The surface this binder covers on EPIC3, a cystatin-like cysteine protease inhibitor from Phytophthora, is made of a helix, a neighbouring strand and nearby loops. The helix presents acidic and small polar side chains, the strand is hydrophobic, and one loop ends in a pair of aspartates.

Here is the target: MAFTRSIALFAGLALAASSAQEATILGGYTQKNATSDDIELLTQATSSANMYNKNVDTRICLIAIENLETQTVAGTNYKFQVAGCPVETDDELGACDDRNCDYSSYNIVIFSQPWSDTIEVTSITPAEYQG

And here is the starting design, a helical minibinder of 82 residues: NKEIIYYRKKTFKYVRKEKNSDDILEALKQLYKYVKKYLKENGYKESLEEFKKKYKKLISEKKLDKKKVKSFLLYVKNIILQ

Backbone model:
């Protein structure tokens, strides 16, 4: 009764080749240039601690946008890569002057669902710098 | 580009120190002047038109919102890093 391993046969040949050529097939992230509206969304979401998921403890101010990708899910996930600096108080959130720290790169994920008036910072994690 | 950096920094400082709107508007006007020049000199026609639109929207508000000014300053950085 080893025919469940036959399932591996179908997956290995054709799907592997297709997956290699289209890294974002599975509803992945698509690169775009940040527009002024995208930047407004970023700063609106990150400037207010009440828009952060309770499990997101990272607090940074935003020096520069390094990348933006979007993913369509019942709404939109925005994955911003930013240069940022840790801050000590919530009134320091949002954009900041670029002279105050040794900046690090972060990935910020923001979920936006306009029809439900939902904007949430769902993740802030360290990222590899793309300088 | 030196003037863009200077007036952008000055505007951040004025927002942080809660300067009155007239001081912030003057700093924004100077920043607008030099960013507009930069975009014209580099032939970035679409970016120039969008930038003018965003500036006009920002300064038309009765009270300058701190978050919106900071958003605009980040947008300016994004323009000059392209």
């Amino acid at each position: 009764m080893a025919f469940t391993r036959s399932i591996a046969l179908f997956a290995g040949l054709a799907l592997a080749a297709s997956s290699a050529q289209e890294a974002t097939i599975l509803g992945g992230y698509t690169q775009k240039n940040a527009t002024s509206d995208d930047i407004e969304l970023l700063t609106q979401a990150t400037s207010s601690a009440n828009m952060y998921n309770k499990n997101v403890d990272t607090r940074i101010c935003l020096i520069a946008i390094e990348n933006l990708e979007t993913q369509t899910v019942a709404g939109t996930n925005y994955k911003f890569q930013v240069a940022g600096c840790p801050v000590e108080t919530d009134d320091e959130l949002g954009a900041c002057d670029d002279r105050n720290c040794d900046y690090s790169s972060y990935n910020i994920v923001i979920f936006s669902q306009p029809w439900s008036d939902t904007i949430e910072v769902t993740s802030i994690t360290p990222a590899e710098y793309q300088g | 580009n030196k003037e863009i950096i200077y007036y952008r920094k000055k505007t951040f400082k004025y927002v942080r120190k809660e300067k009155n709107s007239d001081d912030i508007l003057e700093a924004l006007k100077q920043l607008y002047k030099y960013v507009k020049k930069y975009l014209k000199e580099n032939g970035y026609k679409e970016s120039l038109e969008e930038f003018k639109k965003k500036y006009k929207k920002l300064i038309s508000e009765k009270k300058l919102d701190k978050k919106k000014v900071k958003s605009f300053l980040l947008y300016v950085k994004n323009i000059i890093l392209q």

Every structure and outcome we will see comes from computer prediction, not from measurement. Each trial mutates the best design so far, the incumbent, and is compared with it. Mutations are always in the binder.

## Trial 1: K54R+L74Y

We begin with K54R+L74Y. Binder K54, in helix 3, hydrogen-bonds to target S36 and forms salt bridges with D37 and E40. Binder L74, in helix 4, nestles among target I39, L62, A64, I65 and A95. The variant ranks far lower, and the prediction cannot place it reliably. Tyrosine may be too bulky and polar for that hydrophobic patch, though the arginine could share the blame.

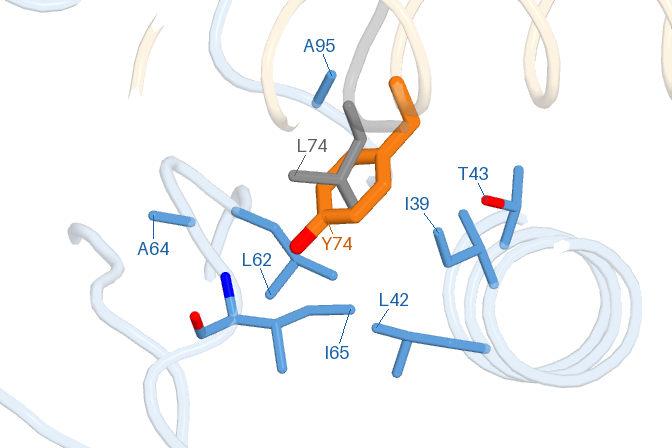
L74Y near target I39, L62, A64, I65 and A95, with the old side chain gray, the new one orange and target residues blue. Dashes in these pictures mark polar contacts in a single prediction; the text counts only contacts that most of the models share.

## Trial 2: K77R

In helix 4, binder K77 lies against target A64 and pairs with D98. With K77R, computed binding drops sharply, and no dependable arrangement emerges. Arginine keeps the positive charge, so perhaps the site needs lysine's slimmer shape too.

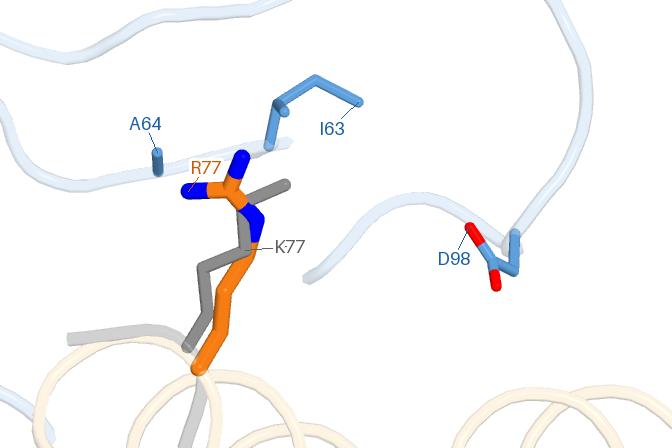
K77R beside target I63, A64 and D98.

## Trial 3: F12H+Y75N

Now we exchange aromatic residues, with F12H+Y75N. Binder F12, in helix 1, rests on the target loop at A95, C96 and D97, while binder Y75, in helix 4, covers target S36 and I39. The pair comes out far behind in the prediction, its placement uncertain. Both replacements are smaller and more polar, plausibly giving up useful hydrophobic contact.

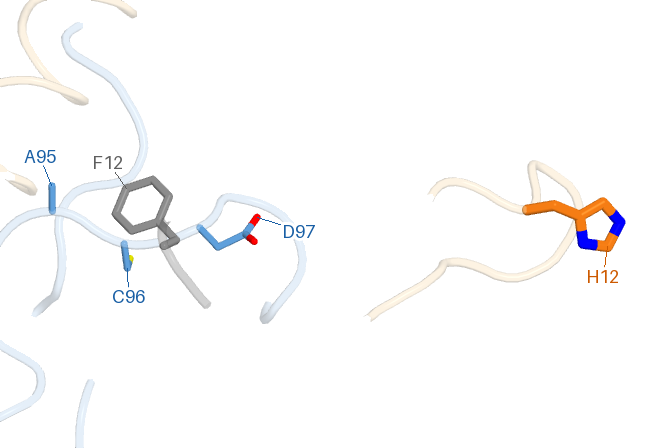
F12H laid onto the earlier design's pose, by target A95, C96 and D97.

## Trial 4: F12P+K70A

F12P+K70A changes both that loop-facing phenylalanine and binder K70, which hydrogen-bonds to the backbone of target L93 and touches G94 and A95. This ranks much lower, without a trustworthy complex. Proline tends to disrupt helices and alanine has no side-chain donor, so either might loosen the hold on the loop.

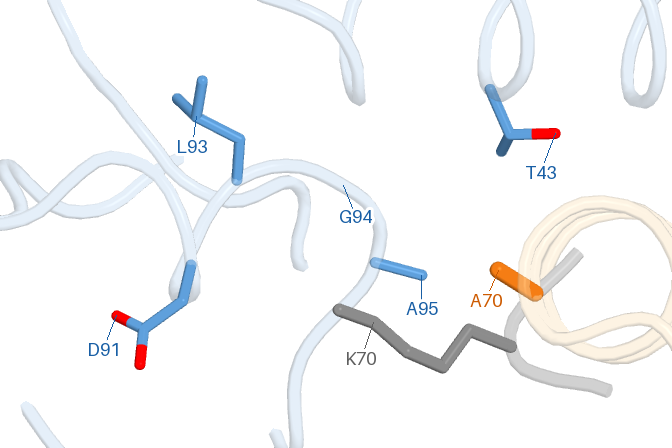
K70A laid onto the earlier design's pose, near target L93, G94 and A95.

## Trial 5: K67E

Binder K67, in helix 4, touches target S47 and hydrogen-bonds to S48. K67E reverses its charge. Computed binding falls steeply, and the binder's position is left unresolved. One possible reason is that an already acidic target surface disfavors another negative charge.

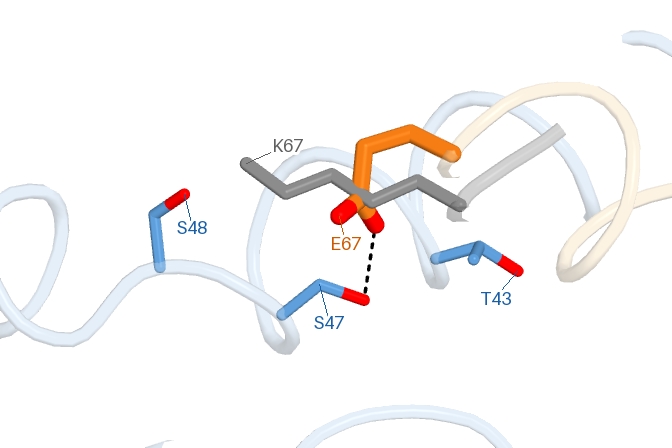
K67E near target T43, S47 and S48.

## Trial 6: K67N+K77S

What about neutral, polar side chains? K67N+K77S replaces the binder lysines that reach target S47 and S48, and A64 and D98, respectively. The variant lands far behind in the prediction, with no credible docking. Serine cannot form the salt bridge to D98, which may contribute, but we cannot separate the mutations.

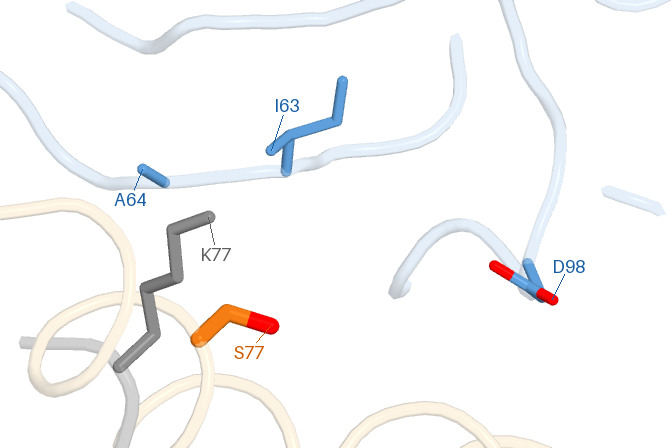
K77S beside target I63, A64 and D98.

## Trial 7: F12V+E50G

F12V+E50G shrinks the binder's contact with target A95 through D97 and removes binder E50, a helix 3 side chain that hydrogen-bonds to target S36. It ranks far below the incumbent and cannot be positioned with confidence. Valine offers less surface than phenylalanine, and glycine may destabilize its helix.

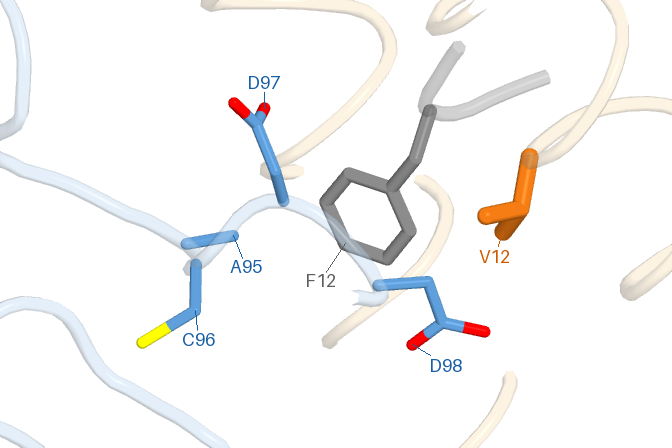
F12V near target A95, C96, D97 and D98.

## Trial 8: F12Y

F12Y adds just a hydroxyl to the binder ring lying over target A95, C96 and D97. Computed binding goes down a long way, and the predicted placement is unreliable. Because this mutation stands alone, it suggests that being aromatic is not enough here. The hydroxyl may lack room or a partner.

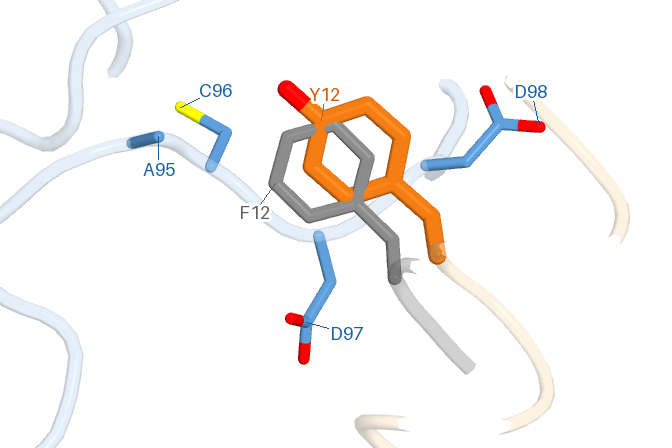
F12Y near target A95, C96, D97 and D98.

## Trial 9: K77Y

K77Y puts a ring where the binder's lysine meets target A64 and D98. It ranks much lower, again with no clear bound arrangement. Taken with arginine and serine, this suggests that the position needs both a positive charge and a slender chain.

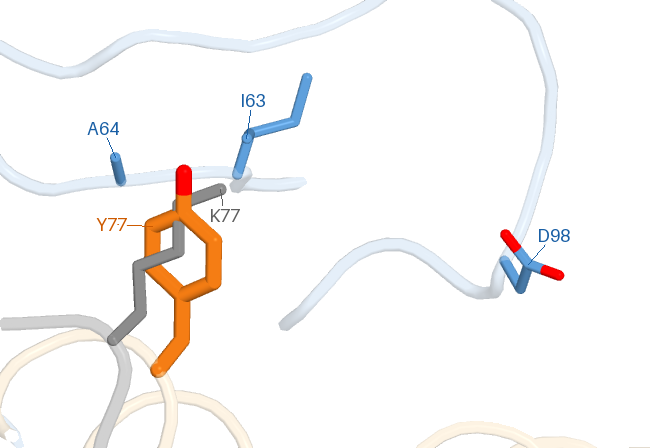
K77Y beside target I63, A64 and D98.

## Trial 10: N78H

Binder N78, near the end of helix 4, touches only target I39. N78H comes out ahead in the prediction and becomes the incumbent. The histidine contacts target A34, I39 and I65 and hydrogen-bonds to the A34 backbone. Its ring probably covers the edge of the hydrophobic patch better than asparagine does.

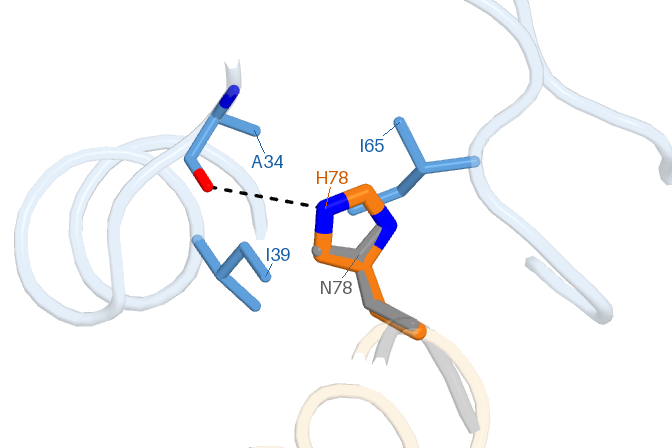
N78H among target A34, I39 and I65.

## Trial 11: K9R+K67V

On that background we try K9R+K67V. Binder K9, in helix 1, only grazes target D97, and binder K67 meets target S47 and S48. Computed binding goes up, and both mutations are kept.

R9 now lies against target D97 and forms a salt bridge with it, while V67 sits on target T43 and S47. Longer reach to the acid and a compact nonpolar contact could each help. Hydrogen bonds also shift: binder K70 gains one to the target's A95 backbone, binder S71 switches from target T43 to the E40 backbone, and binder H78 loses its bond to target A34.

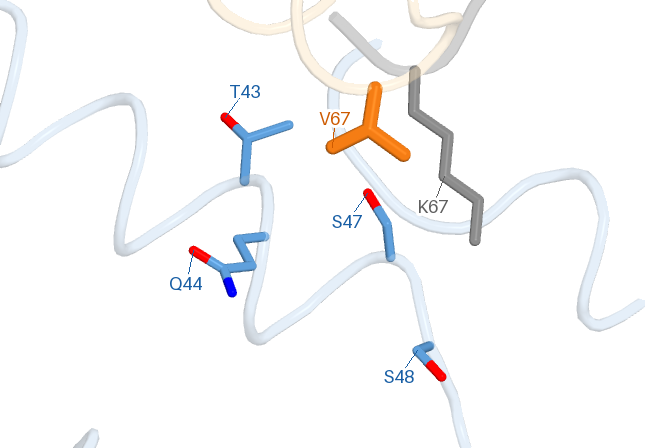
K67V near target T43, Q44, S47 and S48.

## Trial 12: K70E+Y75D

K70E+Y75D introduces acids into helix 4. Binder K70 currently hydrogen-bonds to the backbone of target L93 and A95, and binder Y75 covers target S36 and I39. The variant ranks lower. E70 keeps a bond to A95 but loses L93, and D75 hydrogen-bonds to S36 but leaves I39. Binder R8 and R16 find new partners on the target loop, apparently too little to offset lost contacts and added negative charge.

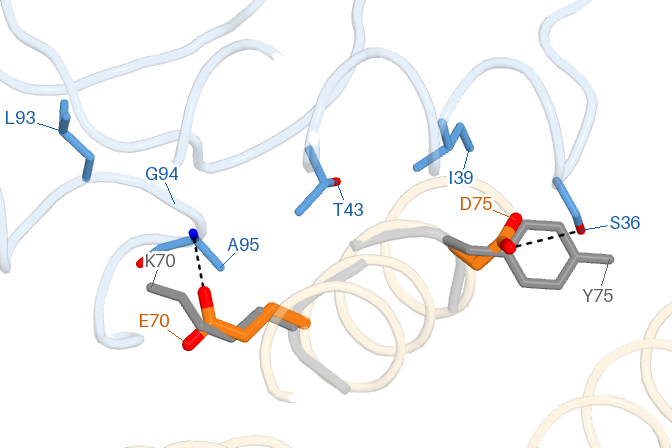
K70E+Y75D with target S36, I39, L93, G94 and A95.

## Trial 13: K40E

K40E reverses a charge in binder helix 2, at a position with no lasting contact with the target. Computed binding is essentially unchanged, and the incumbent stays. The glutamate makes no regular contact either, which probably explains the tolerance. Binder R8 loses its salt bridge to target D97, and binder R9 its close packing there, so those particular contacts may be dispensable.

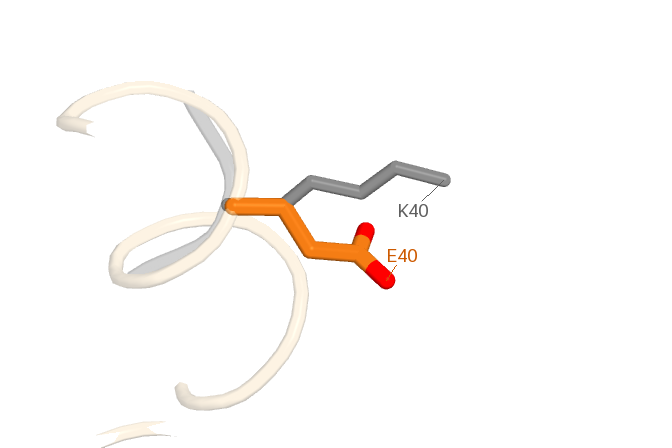
K40E, with no target residue close enough to be drawn.

## Trial 14: R8S+F12V

R8S+F12V alters helix 1, where binder R8 pairs with target D97 and binder F12 rests on target A95 through D97. The design comes out well behind in the prediction, by a large margin. S8 makes no persistent contact. V12 touches D97 and D98 instead of A95 and C96, and binder R9 moves from D97 to D98. Losing the ring may let the helix slip along the loop, although valine is not tested alone.

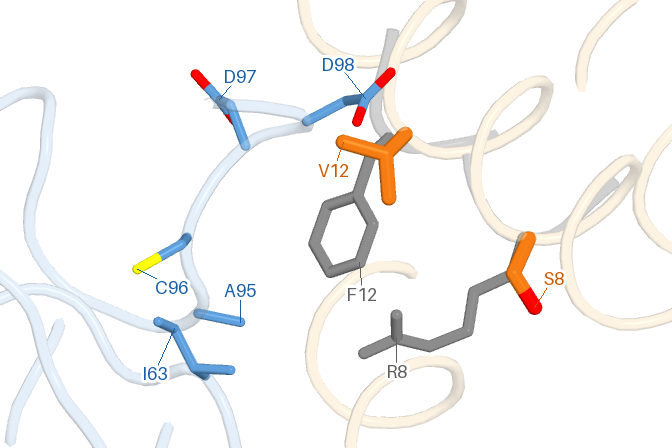
R8S+F12V near target A95, C96, D97 and D98.

## Trial 15: F12Y+Y75N

F12Y+Y75N changes the binder rings facing the target's A95 loop and its S36 and I39. Computed binding goes down heavily. N75 still touches S36 and I39, but Y12 loses A95, and binder R9 loses its salt bridge to target D97. This fits the earlier result for F12Y alone, and leaves the asparagine's share unknown.

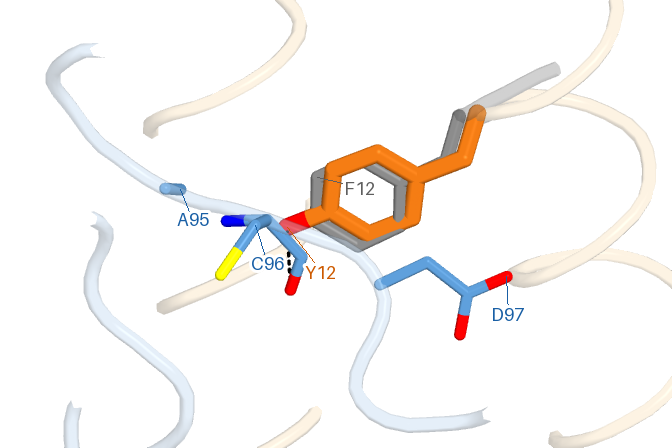
F12Y beside target A95, C96 and D97.

## Trial 16: R9K+F12K

R9K+F12K puts lysines in place of the binder arginine paired with target D97 and the phenylalanine over target A95 through D97. It ranks far lower, and no convincing complex is predicted. Even beside an acidic loop, positive charge seems a poor substitute for the ring, though undoing K9R may also cost something.

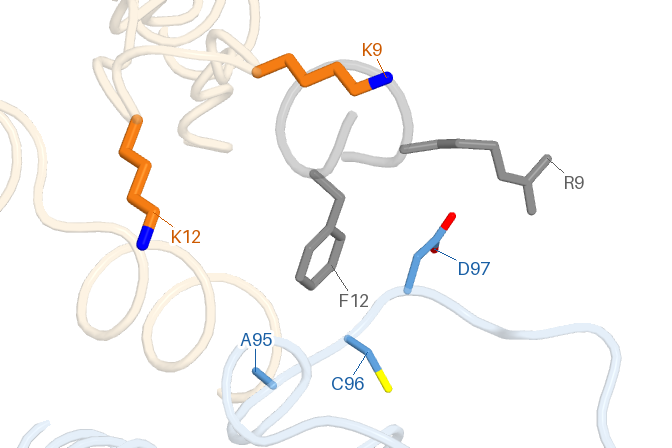
R9K+F12K laid onto the earlier design's pose, by target A95, C96 and D97.

## Trial 17: K53R+S71A

In K53R+S71A, binder K53 of helix 3 starts without a regular target partner, while binder S71 touches target T43 and hydrogen-bonds to the E40 backbone. The pair ranks higher and is carried forward.

R53 hydrogen-bonds to target S36 and forms a salt bridge with D37. A71 fits against target E40 and T43, and binder V67 now also reaches target Q44, although binder K70 loses its bond to target A95. Arginine's reach and alanine's small, helix-favoring side chain are both plausible contributors.

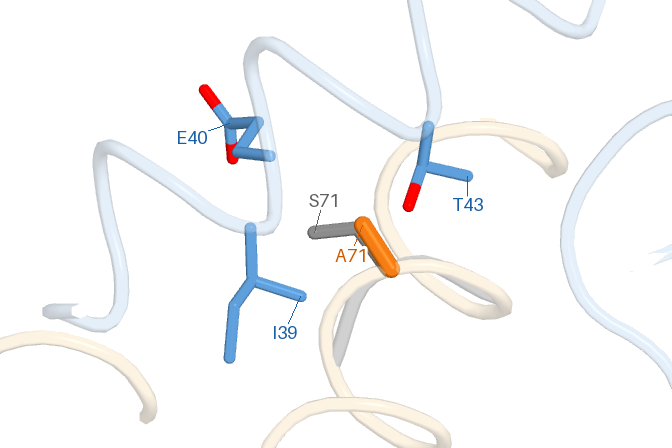
S71A near target I39, E40 and T43.

## What this target wants

That incumbent is the best design overall. It carries K9R+K53R+K67V+S71A+N78H, ranks far above the start, and has a confidently predicted interface.

Its sequence is: NKEIIYYRRKTFKYVRKEKNSDDILEALKQLYKYVKKYLKENGYKESLEEFKRKYKKLISEKKLDKVKVKAFLLYVKHIILQ

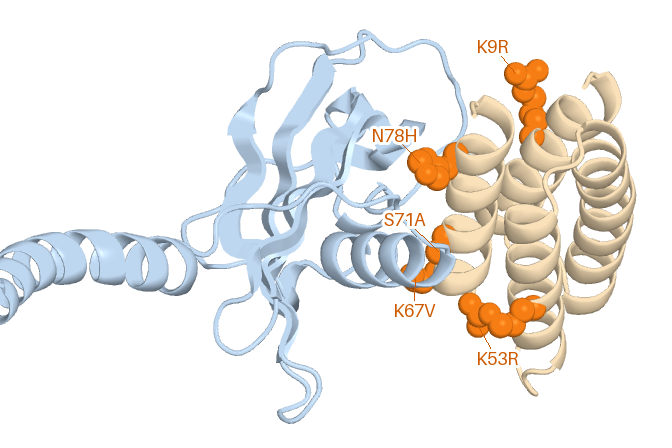
The whole final complex, with the target pale blue, the binder pale orange and side chains that differ from the start as orange spheres.

The predictions favor a hydrophobic centre on helix 4. Binder L74 sits among target I39, L62, A64, I65 and A95, flanked by binder Y75 over target S36 and I39, and binder H78 over target A34, I39 and I65. Of the mutations kept, only N78H shows its benefit in isolation. Along the target helix, from E40 to S47, the favored design uses small nonpolar side chains, V67 and A71.

Around that centre, the predictions favor positive charges facing the target's acids: binder R9 at D97, binder K77 at D98, binder R53 at D37, and binder K54 at D37 and E40. Binder E50 and K70 add hydrogen bonds to target S36 and the L93 backbone. Over the target loop from A95 to D97, they favor phenylalanine at binder position 12, since every variant replacing it falls far behind.

What they disfavor includes even conservative swaps, F12Y and K77R, as well as K77Y and K67E. Acids at binder positions 70 and 75, and tyrosine at 74, are also suspect, though each is tested only as part of a pair.